# Side-chain swaps in a minibinder against phosphoribosyl-ATP pyrophosphohydrolase

The target is phosphoribosyl-ATP pyrophosphohydrolase, an enzyme of histidine biosynthesis. Its largely helical site combines aromatic and aliphatic side chains with several arginines and a cluster of acidic residues.

Target sequence: MSSTTPVQEGSSSGEGLRKQIRCVEEFYSVFSRYPIITTPAVNIGLERIRMCHRLMAEENQEYLDAAEAGDLVEVADALGDKLYILCGTIIAHGMQDIIEDVFAEIHRSNMTKLGSDGKPIRREGDGKILKGPNYSRPDLKGIVESKVVKEEEKK

Starting minibinder, 83 residues: MEEKRKRAEELIKMMQEGEPMEVEDFDELALLSVDLVLHGVWKAEDTLETLESLADNEKNEENKNSLLAVIYRFVWKIQKANR

Co-folded model of the target and the binder:
Amino acid sequence: MSSTTPVQEGSSSGEGLRKQIRCVEEFYSVFSRYPIITTPAVNIGLERIRMCHRLMAEENQEYLDAAEAGDLVEVADALGDKLYILCGTIIAHGMQDIIEDVFAEIHRSNMTKLGSDGKPIRREGDGKILKGPNYSRPDLKGIVESKVVKEEEKK
Amino acid sequence: MEEKRKRAEELIKMMQEGEPMEVEDFDELALLSVDLVLHGVWKAEDTLETLESLADNEKNEENKNSLLAVIYRFVWKIQKANR
């Protein structure tokens, strides 16, 4: 007799941004006339770019208003909406499959600004944070271009 | 509200007739459409159908992209207001 029906190991965990992006892709498919693209792109139309910026700016202002009013529930609402709109912008640029790698690479680079003691390296006199000997800049070009090449090969 | 309704209807008529439009006209239509629905002057479903018809019939690529942005913004704002 079969002994188990385990929970699938391939289930989405709560660790990645992809889960939230899929929710917003559902919003797109139900309510939007925009086609969903999966290849990273910058040429998505000036008006779409401006719309994405306006929506992000509006939610950013709502965060400030909620925080200054001391309204914890509205802060949560504003932060949730900021994430929702950011995911919509990620989708608009076709970056669903790479944004987590982009984030991880930015984080890796940020953490290379530390000395061997785990603290920022600072210039004497003014305290400016230096790009110590271990600093390396993020390689975002590689991440983006690798995805563009892979999608072109599938066509 | 009457002035806003008349302006929105004017913009829609201009777009239906293929008149030259500026980027600010689409932004204005988006704001007016949301405002008129939120104040009960227009029904959300009818307004969305009108905006979709404008986009479906638009031959100018730049104007069509602007109308798609108007639609997306309208749906987001109305859904948010209905929470």

The binder meets the site mainly through helix 4, with further contacts from helices 2 and 3. Each design is made from, and compared with, the best so far, called the reference. All structures and effects on binding are computed rather than measured.

## D27I

The swap D27I leaves predicted affinity about the same. Helix 2 loses a salt bridge to target R54, and the isoleucine only grazes the site. New contacts from binder V23 and E24 to target R50 may compensate. The starting design remains the reference.

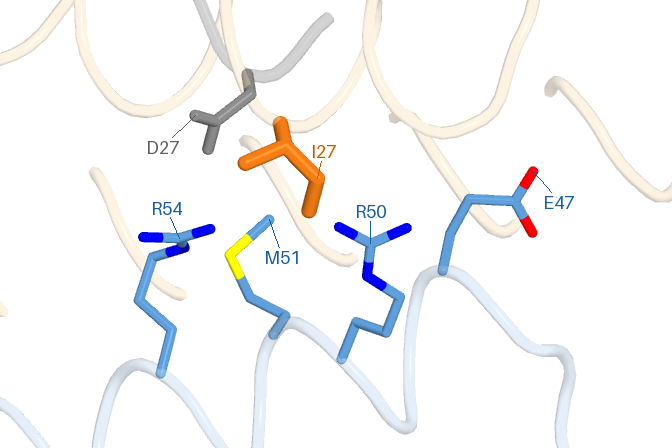
D27I beside target E47, R50, M51 and R54, with the old side chain gray, the new one orange and target residues blue. The close-ups each come from a single predicted structure, whose polar contacts are dashed; the text follows the consensus of the predictions, so the two can differ.

## D56S, W76F and R83E

Together, D56S, W76F and R83E rank far lower, and the complex cannot be modelled reliably. In the reference, binder D56 pairs with target R33, W76 lies against target F27, D81, Y84 and I85, and R83 pairs with target D77 and D81. Placing glutamate beside those acids is plausibly costly, but no swap is isolated.

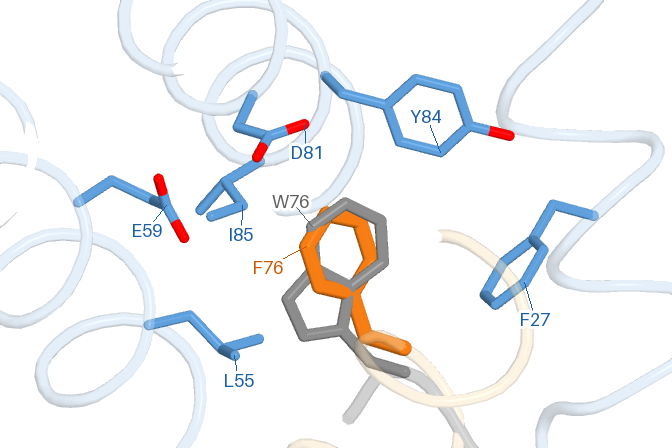
W76F with target F27, L55, E59, D81, Y84 and I85.

## K80Y

Predicted binding is far weaker with K80Y. The original lysine on helix 4 forms salt bridges with target E59, E62 and D81. The variant's placement is uncertain, but a bulky, neutral ring presumably cannot replace a positive charge among these carboxylates.

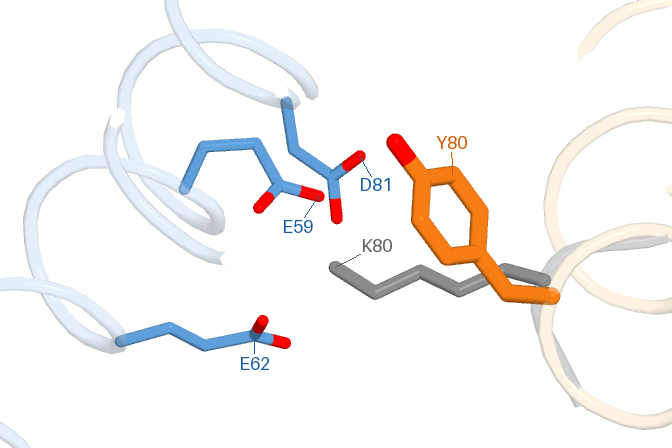
K80Y, overlaid on the reference pose, with target E59, E62 and D81.

## L68Y, V75L and R83D

The design carrying L68Y, V75L and R83D is far inferior by the score and yields no dependable structure. Originally, binder L68 rests on target R33 and Y34, and V75 on target F31. Charge reversal at binder position 83, near target D77 and D81, is again a likely but unproven cause.

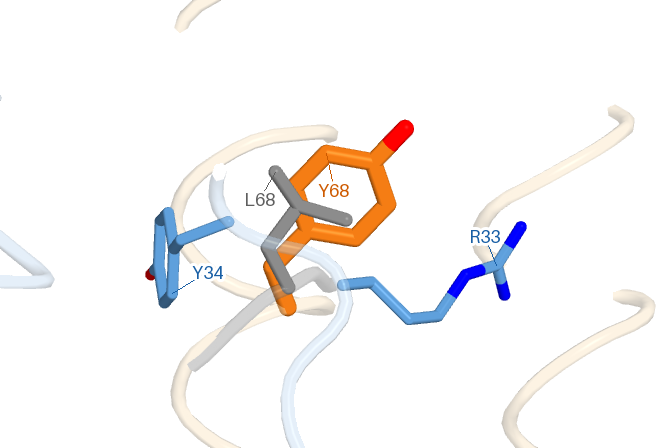
L68Y with target R33 and Y34.

## K80R

K80R is predicted to impair binding. Arginine keeps the salt bridges to target E59 and D81 but exchanges E62 for D77, while binder W76 loses contact with target F27. Charge alone seems insufficient here, and lysine's compact ammonium group may fit the acidic cluster better.

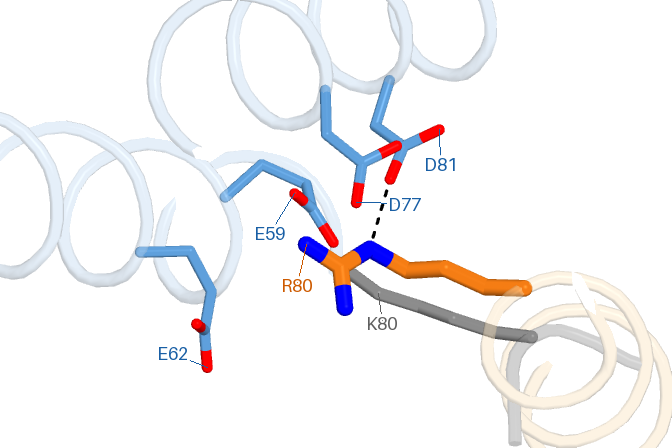
K80R among target E59, E62, D77 and D81.

## I71E

With I71E, the rank is essentially unchanged. The isoleucine has no steady target contact, whereas glutamate pairs with target R33. Binder E52 loses its own salt bridge to that arginine, so one ion pair may simply replace another. The swap is not kept.

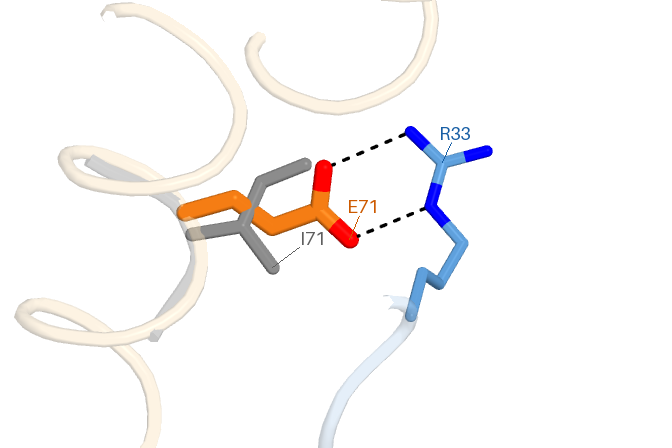
I71E with target R33.

## D27E

Predicted affinity is higher with D27E, and this design becomes the reference. The longer acid retains the salt bridge to target R54 and also reaches R50. Binder E24 now pairs with target R50 too, and V23 settles against target L46 and R50. Closer engagement of helix 2 apparently outweighs the nearby negative charge of target E47.

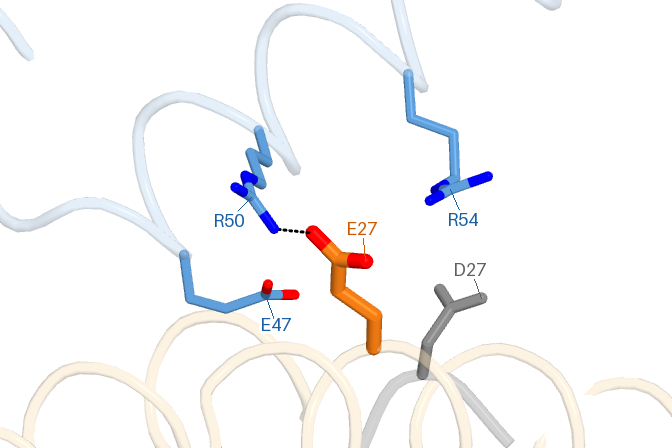
D27E with target E47, R50 and R54.

## E27Y, D56E and K80R

Combining E27Y, D56E and K80R makes predicted binding much weaker, leaving no trustworthy model of the contacts. Tyrosine removes the charge that pairs with target R50 and R54, and D56E lengthens the acid facing target R33. K80R is unfavorable alone, though its share of this loss is unknown.

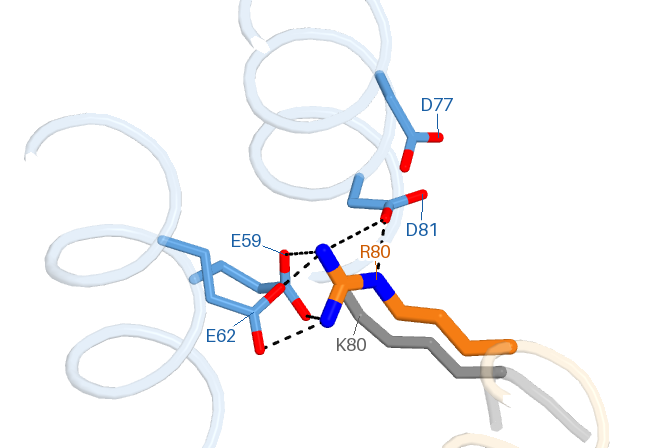
K80R beside target E59, E62, D77 and D81.

## E27R, Y72E and W76F

The design with E27R, Y72E and W76F ranks lower. Binder R27 pairs with target E47 but sits near the like charges of R50 and R54, and neighboring helix 2 contacts disappear. Binder E72 gains a salt bridge to target R48 and a hydrogen bond to Y28, yet gives up the tyrosine's packing against target F27 and L55. The smaller ring at binder position 76 no longer reaches target D81 or I85. Repulsion and lost packing may both contribute.

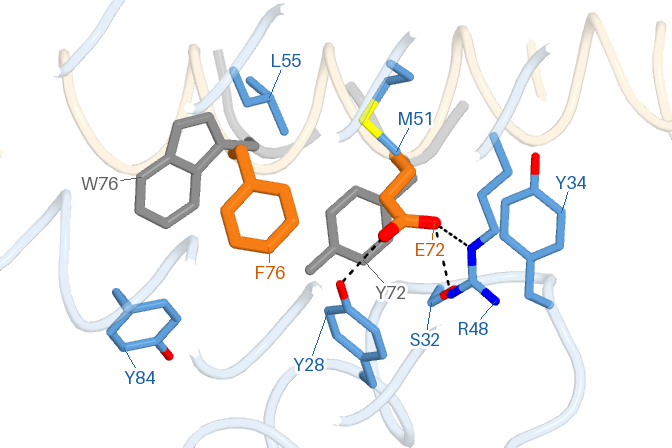
Y72E and W76F with target Y28, S32, Y34, R48, M51, L55 and Y84.

## R73Y

R73Y is predicted to improve binding and joins D27E in the reference. Like the arginine, tyrosine lies against target M51, R54 and L55, and it replaces the salt bridge to target E58 with a hydrogen bond. A neutral ring probably suits this partly nonpolar patch while avoiding a positive charge beside target R54.

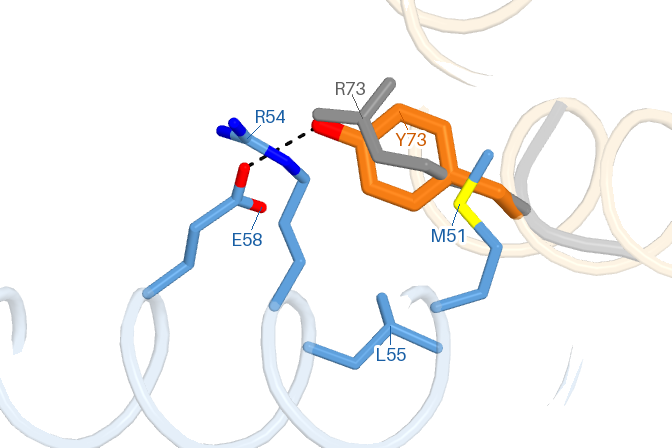
R73Y with target M51, R54, L55 and E58.

## Y72L

By the score, Y72L is comparable to the reference. Leucine keeps the contacts with target F27 and Y28 and loses that with L55, suggesting that nonpolar bulk matters more here than the ring or its hydroxyl. The reference retains tyrosine.

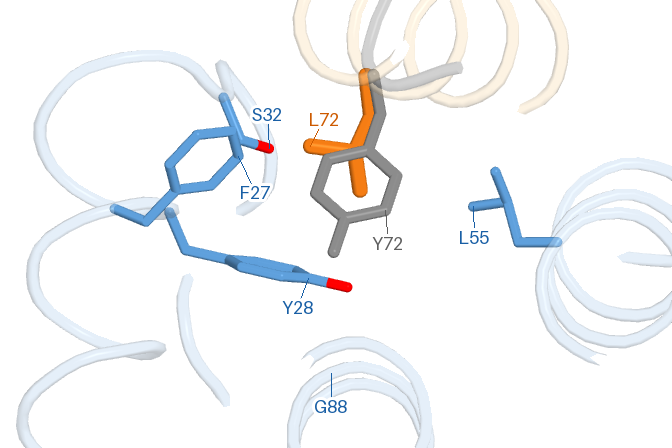
Y72L with target F27, Y28, S32, L55 and G88.

## V23R, L68F and A69I

Predicted affinity is lower after V23R, L68F and A69I. Binder V23 touches target L46, E47 and R50, whereas arginine keeps only E47. Binder F68 has the same partners as leucine, but I69 loses alanine's backbone hydrogen bond to target Y34. The changes at either 23 or 69 could account for the decline.

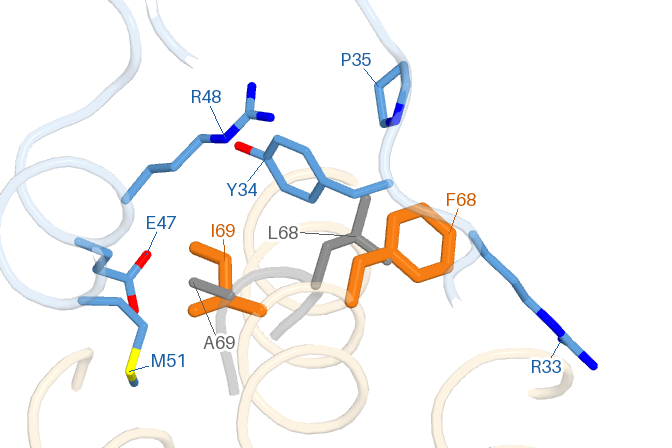
A69I and L68F with target R33, Y34, P35, E47, R48 and M51.

## A69I

On its own, A69I is also inferior by the score. Isoleucine still meets target E47, R48 and M51, but the backbone hydrogen bond to Y34 is again absent, and binder V23 and F26 lose contacts. The branched side chain may hold the binder away from a surface that alanine lets it approach closely.

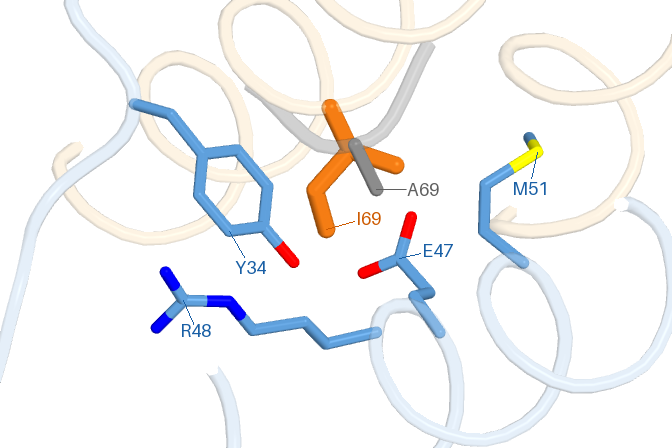
A69I with target Y34, E47, R48 and M51.

## E27F, Y73L and R83E

The combination of E27F, Y73L and R83E ranks far lower, with no reliable bound arrangement. These swaps remove the groups that, respectively, pair with target R54, hydrogen-bond to E58, and pair with D77 and D81. The loss of polar complementarity is a plausible explanation, though the individual effects cannot be separated.

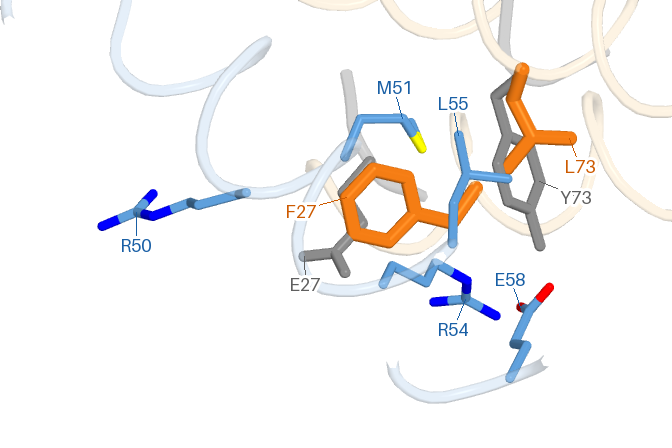
Y73L and E27F with target R50, M51, R54, L55 and E58.

## L31W, A69W and R83K

L31W, A69W and R83K together are predicted to impair binding severely. Binder W31 still touches target R54, and K83 preserves the salt bridges to target D77 and D81. Binder W69 reaches target Y28, C52 and A92, but the backbone hydrogen bond to Y34 is lost, as are contacts from binder V23, F26 and N65. The resemblance to A69I suggests crowding at position 69, without excluding the other swaps.

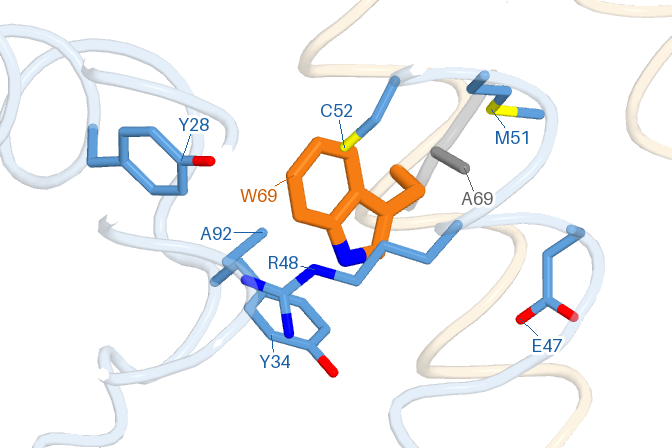
A69W with target Y28, Y34, E47, R48, M51, C52 and A92.

## S66A, L68Y and V75I

With S66A, L68Y and V75I, predicted binding is stronger, and all three swaps are kept. Their target partners do not change: E47 for position 66, R33 and Y34 for 68, and F31 for 75. Binder Y72 gains contact with target S32 while other contacts lapse, so the contacts do not clearly explain the gain. The presence of L68Y here suggests that its earlier companions, V75L and R83D, lie behind that design's decline.

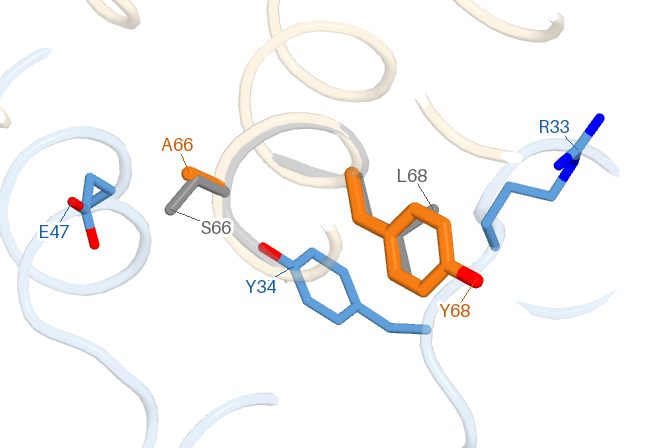
L68Y and S66A with target R33, Y34 and E47.

## The final design and what the target favors

The best design carries D27E, S66A, L68Y, R73Y and V75I. It ranks far higher than the start, and its interface is modelled with confidence.

Final sequence: MEEKRKRAEELIKMMQEGEPMEVEDFEELALLSVDLVLHGVWKAEDTLETLESLADNEKNEENKNALYAVIYYFIWKIQKANR

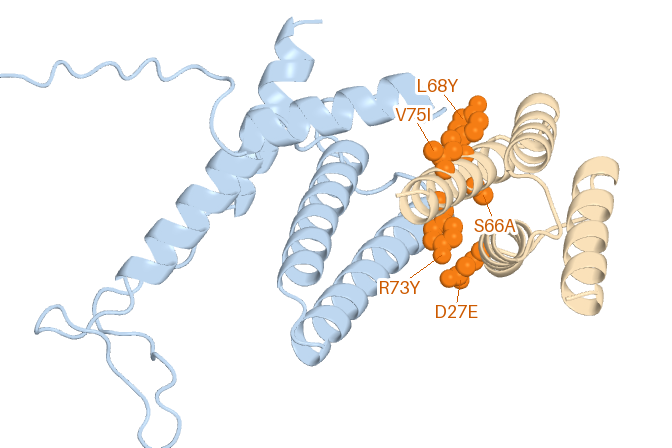
The final complex, with the target pale blue, the binder pale orange and side chains that differ from the start as orange spheres.

The predictions favor a helix 4 that presents nonpolar bulk to the middle of the site. Tyrosine or leucine at 72 covers target F27 and Y28, Y73 spans target M51 to E58, and W76 rests against target L55, Y84 and I85. Binder A66, Y68 and I75 are favored as a group, and position 69 is best left as alanine, preserving its backbone hydrogen bond to target Y34.

Around this core, the predictions favor complementary charge: glutamate at 27 near target R50 and R54, lysine at 80 among target E59, E62 and D81, and probably a positive residue at 83. Binder E52 and D56 remain paired with target R33, where a further acid brings no predicted gain. The results argue against bulk at 69 and against tyrosine or arginine at 80. Acids at 83 also appear unfavorable, although that evidence comes only from combined swaps.